# Fitting a minibinder to a greasy patch with a polar rim

How does a small protein cover a greasy surface without stranding the polar groups around it? This site, on a putative plasmid stabilization protein from Pseudomonadaceae, sets helical isoleucines and leucines among glutamines and charged residues, with a strand alongside. Burying the hydrocarbon is favorable, but polar groups that lose water need new partners.

Target sequence: MPQYRISNAARVDIVDILRLSQTQFGDQARQRYQALILAALQALADTPYRIGSHERGEVAPGLRSYHLSYSRQQAKHPHGTVKSPRHVVFYRVANDEVIEVVRLLHDAMDVQLHLADD

Starting minibinder, 69 residues: MVERHVREIARAYRRFRRENPDASDREVRRGLRGPQFGAILEAKSEEEADEIQRRLHEEVERLLRESRQ

All structures and binding outcomes here are computational estimates, and none has been measured.

At the start, the binder's second helix lays Arg33, Phe37 and Leu41 against the target. Its Ala43 and Gln53 hydrogen-bond to target Arg11 and the backbone of target Tyr4, respectively. Each mutant is made from, and compared with, the best binder design so far, called the baseline.

## 1. R33L/S45R/E46N

What does R33L/S45R/E46N do? Predicted binding is greatly reduced, and the mutant cannot be placed reliably on the target. In the baseline, Arg33 rests against target Gln42, while Ser45 in the loop and Glu46 in helix 3 graze target Asn8 and Arg11. Adding positive charge and removing negative charge near Arg11 may cause repulsion, though no mutation is isolated.

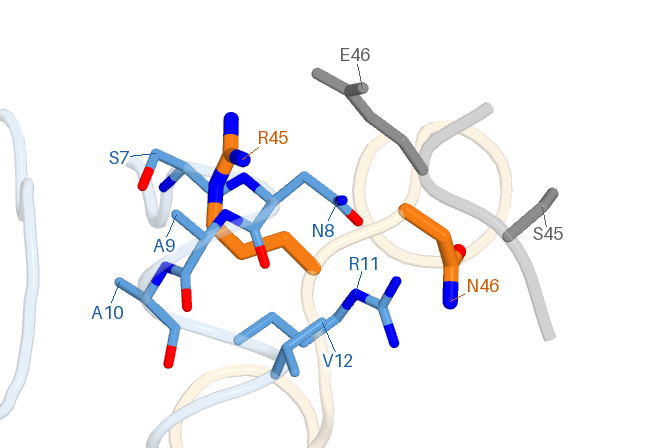
S45R/E46N overlaid on the baseline pose near target Asn8 and Arg11, with old side chains gray, new ones orange and target residues blue. Each close-up shows one of several predicted models, with close polar atoms joined by dashes; a bond that most other predictions lack is treated as absent in the text.

## 2. R33P

How does proline fare in helix 2, as R33P? The predicted effect is negative. Pro33 keeps the contact with target Gln42 and adds packing and a backbone hydrogen bond to target Tyr4, so the contacts do not explain the loss. Proline lacks an amide hydrogen and may strain the helix.

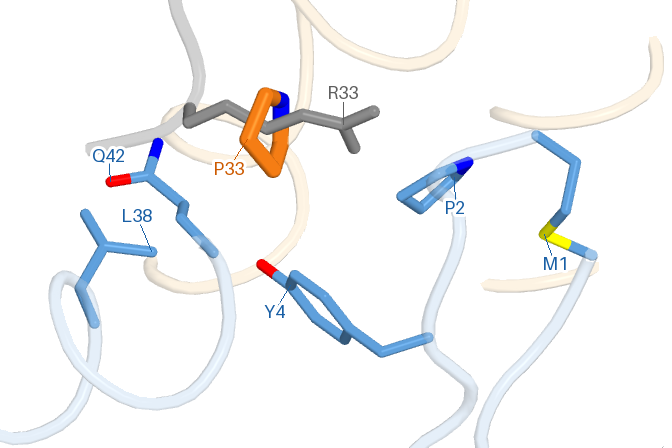
R33P beside target Tyr4 and Gln42.

## 3. R29E/L41F

Does R29E/L41F, a pair in helix 2, shift the balance? Predicted binding is essentially unchanged, and the baseline stays. Glu29 brushes target Met1, where Arg29 has no steady partner. Phe41 keeps leucine's contacts with target Ile14 and Val15 and trades Gln34 for Arg11 and Leu18. Meanwhile, binder Phe37 loses target Ile14 and gains Tyr4, so gains and losses may cancel.

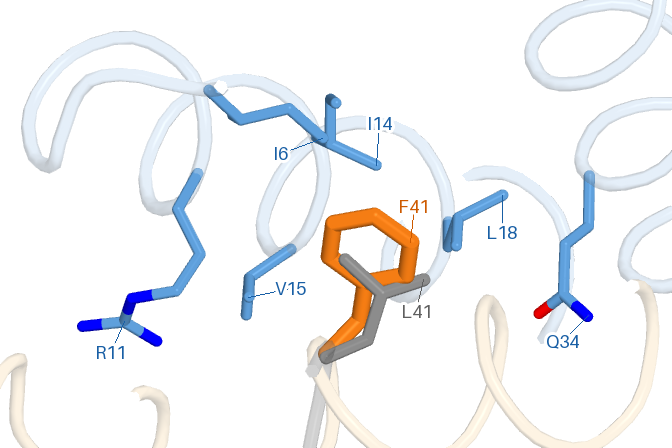
L41F among target Arg11, Ile14, Val15 and Leu18.

## 4. A43Q

What follows when A43Q lengthens a loop side chain? It is predicted to be severely damaging, and no dependable complex emerges. Binder Ala43 bonds to target Arg11 through its backbone. Glutamine has the same backbone groups, so its extra bulk may prevent the loop from approaching closely enough to use them.

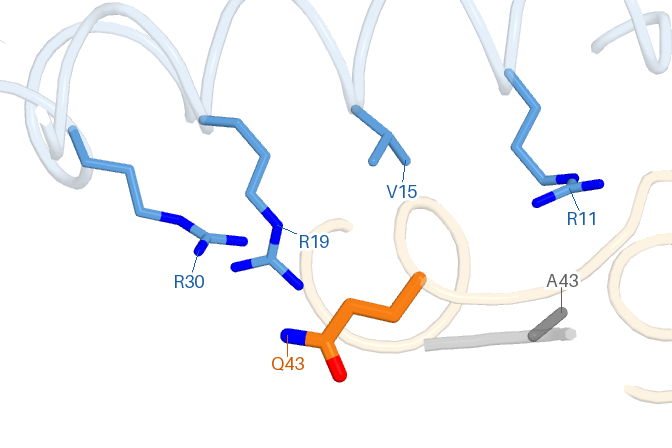
A43Q overlaid on the baseline pose near target Arg11, Val15 and Arg19.

## 5. F37L/A43G

And if F37L/A43G makes two side chains smaller? Predicted affinity decreases sharply, leaving the binding mode uncertain. Baseline Phe37 nestles among target Ile6, Ile14, Gln34, Ile37, Leu38 and Leu41. Leucine may fill that pocket less fully, and glycine may loosen the loop that bonds to target Arg11, but this mutant cannot separate the two effects.

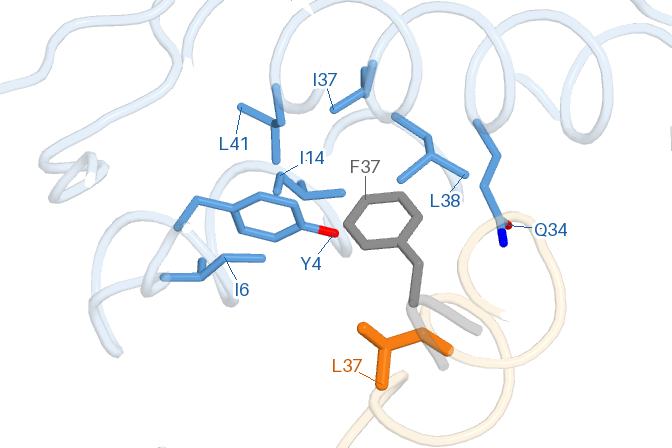
F37L overlaid on the baseline pose among target Ile6, Ile14, Ile37 and Leu38.

## 6. R33Y/I40V/E51A

What comes of R33Y/I40V/E51A? Predicted binding is improved, and all three mutations enter the baseline. Tyr33 retains arginine's contact with target Gln42, lies against Tyr4 and hydrogen-bonds to the Pro2 backbone. Val40, in helix 2, settles against target Arg11, which Ile40 only skims. Position 51, in helix 3, has no steady contact before or after.

Elsewhere, binder Asp50 gains a salt bridge to target Arg5, and binder Gln53 meets target Ile6 and bonds to its backbone. A ring with a polar tip plausibly suits the rim, but the credit belongs to the set.

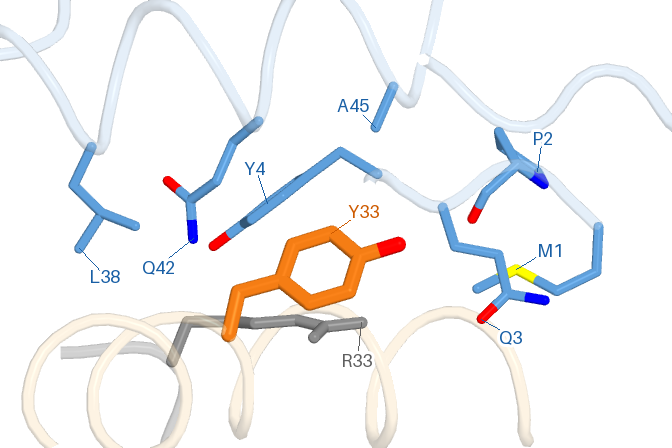
R33Y with target Pro2, Tyr4 and Gln42.

## 7. F37A/E46R/D50Q

How does the new baseline respond to F37A/E46R/D50Q? This mutant is expected to be a much weaker binder, with no trustworthy bound arrangement. It removes the Phe37 ring from the hydrophobic pocket, reverses the charge of Glu46 beside target Asn8, and neutralizes Asp50, the partner of target Arg5. Any of these could contribute.

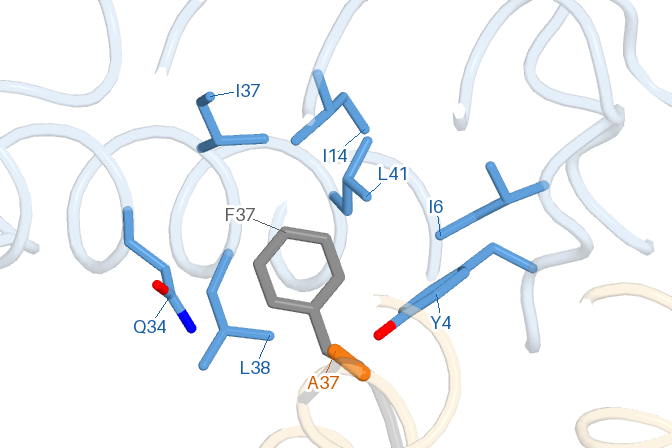
F37A overlaid on the baseline pose among target Ile6, Ile14, Leu38 and Leu41.

## 8. G38Q

What happens when G38Q gives a helix 2 glycine a side chain? Predicted affinity increases, and the mutation is carried forward. Gly38 scarcely reaches target Gln34, whereas Gln38 hydrogen-bonds to it. A salt bridge also appears between binder Arg26 and target Asp46. Glutamine probably helps by offering a polar partner, and it may also steady the helix.

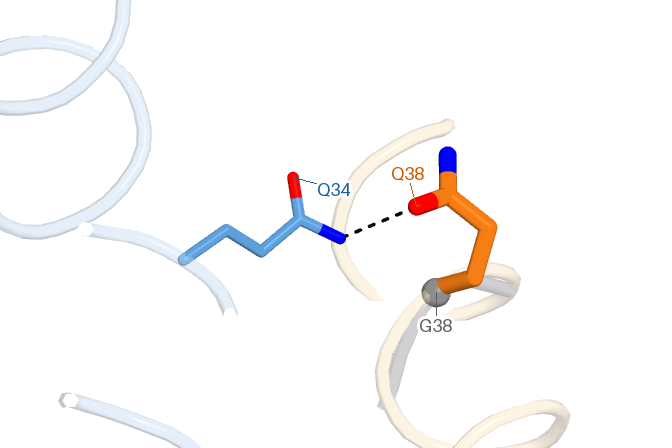
G38Q next to target Gln34.

## 9. R30H/L41V

Where does R30H/L41V lead? The pair is predicted to be damaging. In helix 2, His30 preserves arginine's backbone hydrogen bond to target Gln42 but replaces a salt bridge to Asp46 with a hydrogen bond. Binder Leu41 sits against target Ile14 and Gln34, while Val41 only grazes Ile14, Val15 and Leu18. Valine may be too short, although either mutation could be responsible.

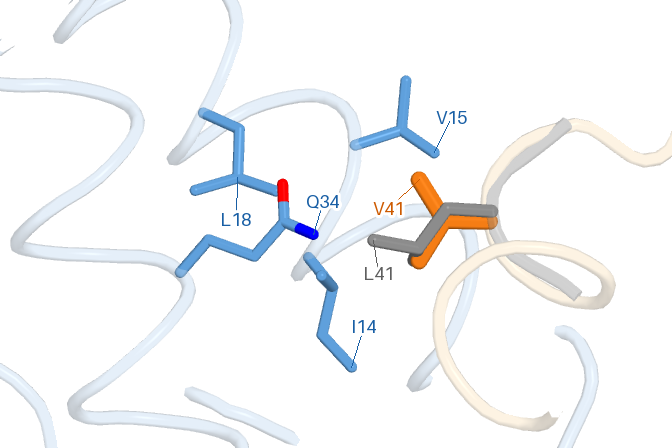
L41V with target Ile14, Val15, Leu18 and Gln34.

## 10. H5K

What is the effect of H5K in helix 1? It is predicted to be tolerated, with no real gain, and is not kept. Neither histidine nor lysine holds a steady contact with the target, which probably explains the indifference.

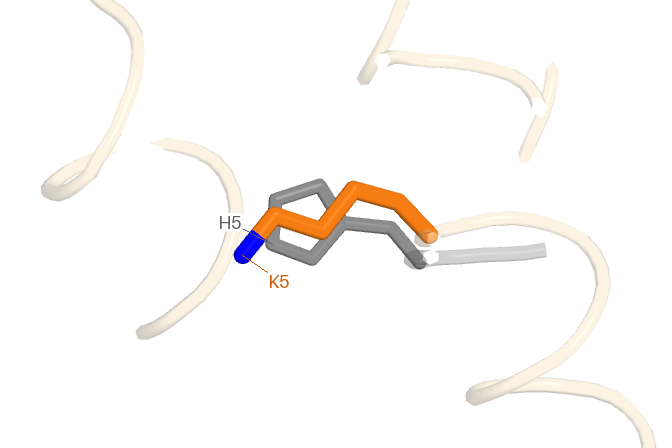
H5K, with no target residue near enough to draw.

## 11. M1S/Y33H

How about M1S/Y33H? The predicted effect is positive, and both mutations join the baseline. Binder residue 1 has no lasting target contact in either form. His33 lies against target Tyr4 and Gln42, as Tyr33 does, and adds a hydrogen bond to Gln42. That makes the compact polar ring the likelier cause, though it is not tested alone.

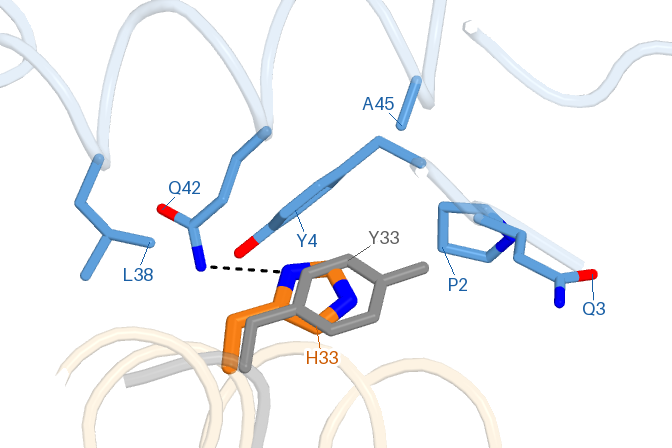
Y33H beside target Tyr4 and Gln42.

## 12. F37L/A43D

What if the pocket and loop change together as F37L/A43D? Predicted binding is drastically reduced, and the model finds no convincing placement. Both the hydrophobic packing of Phe37 and the backbone bond from Ala43 to target Arg11 are at stake, so this pair alone cannot show which matters more.

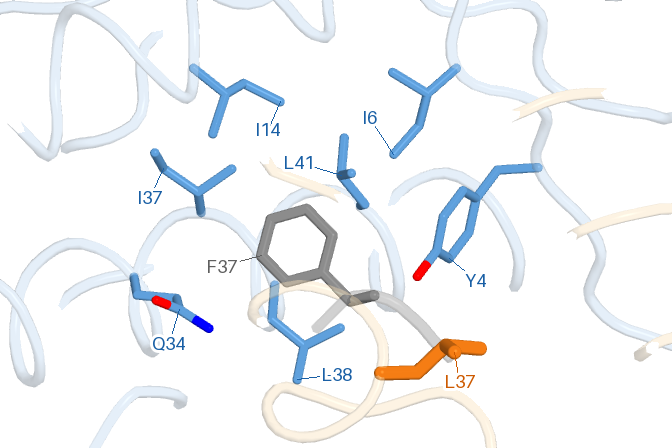
F37L overlaid on the baseline pose near target Ile14, Gln34, Ile37 and Leu38.

## 13. L41M

How does the unbranched side chain of L41M compare? The mutant is expected to be a weaker binder. Met41 keeps target Ile14 but exchanges Gln34 for Arg11. Phenylalanine also gives up Gln34 in mutant 3 without a net penalty, so that loss is an incomplete explanation. Flexible methionine may cost more to hold in place.

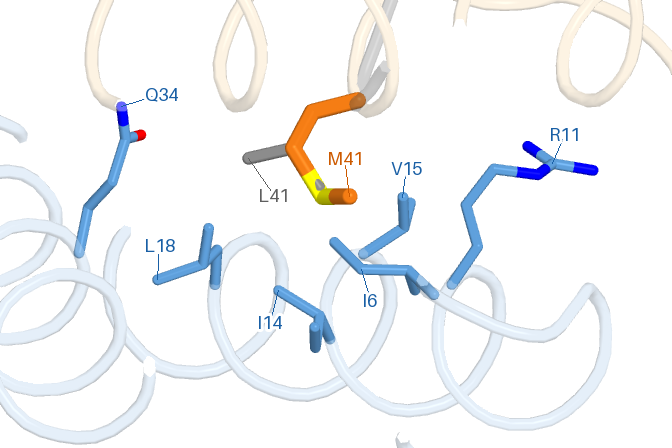
L41M with target Arg11, Ile14 and Gln34.

## 14. A43D

What does A43D do by itself, placing an acid near an arginine? The predicted effect is strongly negative. Where Ala43 supports a backbone bond to target Arg11, Asp43 yields no reliable complex. Together with A43Q, this suggests that room or loop shape matters more than charge pairing. This mutation could also account for mutant 12.

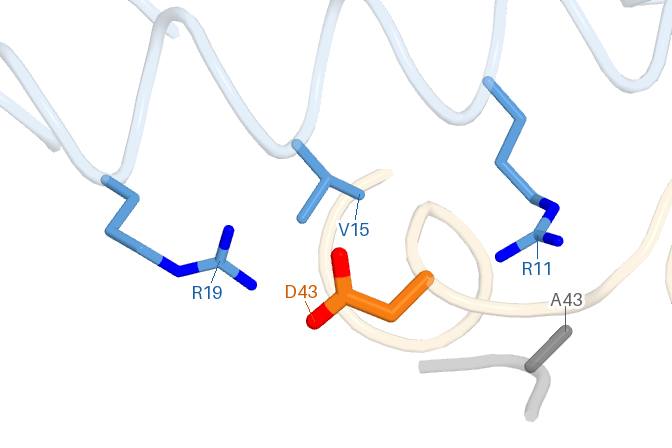
A43D overlaid on the baseline pose beside target Arg11, Val15 and Arg19.

## 15. F37W

How does the pocket receive the larger ring of F37W? Predicted affinity decreases steeply, and the binder's position becomes uncertain. Phe37 is already surrounded by target side chains, including Ile6, Ile14 and Leu38, so tryptophan may be too bulky to fit among them.

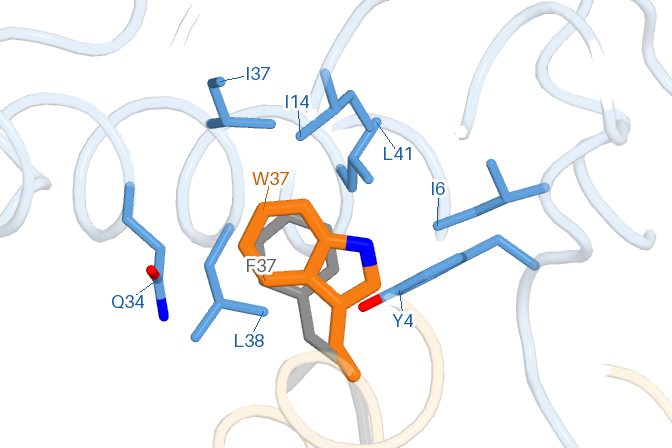
F37W with target Ile6, Ile14, Ile37 and Leu38.

## 16. F37L

And F37L on its own? Predicted binding is about the same, so Phe37 stays. Of phenylalanine's pocket contacts, Leu37 keeps only target Leu38, and the contacts do not explain why this costs so little. The result points toward A43G, or the combination, as the trouble in mutant 5, although the baseline there is different.

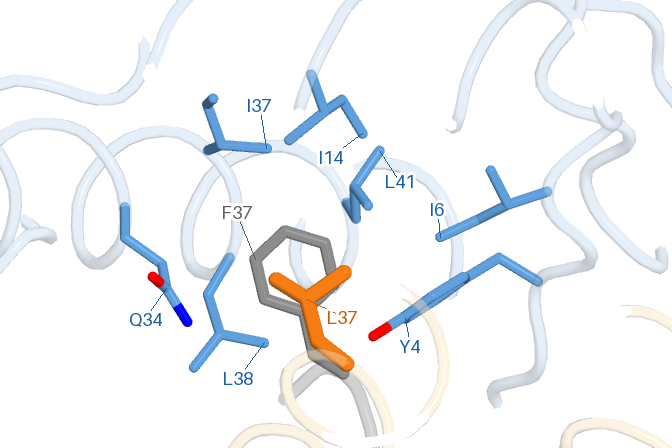
F37L among target Ile6, Ile14, Leu38 and Leu41.

## 17. R30H

What does R30H do alone? It is predicted to be tolerated but brings no clear advantage, and Arg30 remains. His30 loses the salt bridge to target Asp46, keeps the backbone bond to Gln42 and adds packing against that glutamine. The bridge therefore seems dispensable, which implicates L41V in mutant 9.

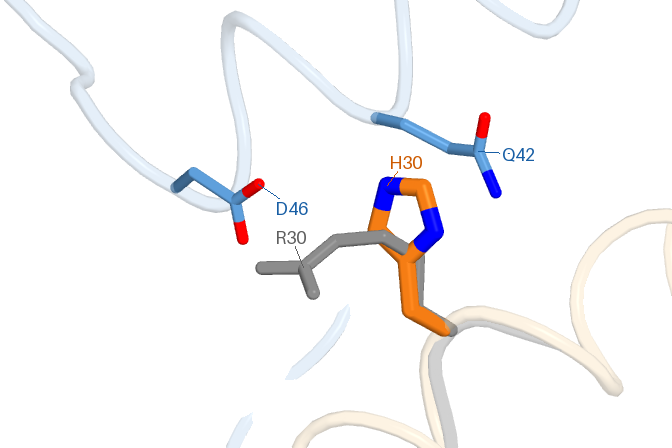
R30H with target Gln42 and Asp46.

## What this target wants from a binder

The best design is mutant 11, which carries M1S/R33H/G38Q/I40V/E51A relative to the start. It is expected to be a far stronger binder than the starting design, and its interface is modelled with confidence.

Final sequence: SVERHVREIARAYRRFRRENPDASDREVRRGLHGPQFQAVLEAKSEEEADAIQRRLHEEVERLLRESRQ

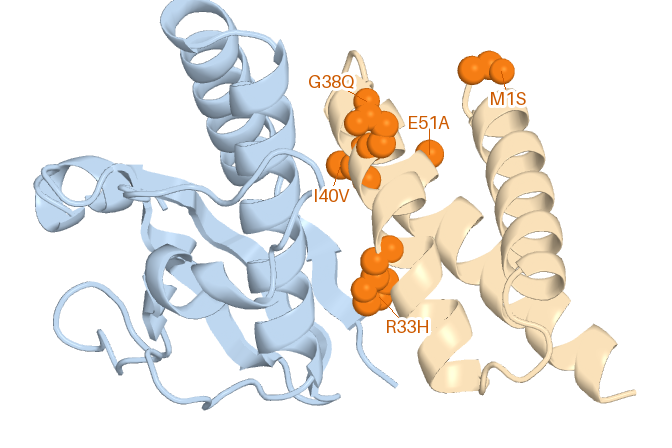
The whole final complex, with the target pale blue, the binder pale orange and side chains that differ from the start as orange spheres.

At the center, the predictions favor hydrophobic side chains of fitting size. Binder position 37 takes phenylalanine in the pocket around target Ile6, Ile14 and Leu38, and tolerates leucine. Position 41 favors leucine against target Ile14, with phenylalanine apparently acceptable. The loop favors alanine at 43, its backbone bonded to target Arg11.

At the rim, they favor hydrogen-bonding partners: glutamine at 38 for target Gln34, and probably a polar ring such as histidine at 33 for Tyr4 and Gln42. Position 30 accepts arginine or histidine. Binder Val40 and Ala49 against target Arg11, Gln53 against Ile6, Glu46 against Asn8, and Arg29 and His57 against Met1 complete the interface, though none is tested alone.

The predictions argue against tryptophan at 37, glutamine or aspartate at 43, proline at 33, and methionine or probably valine at 41. Alanine at 37, glycine at 43 and arginine at 45 or 46 are also suspect, but appear only alongside other mutations.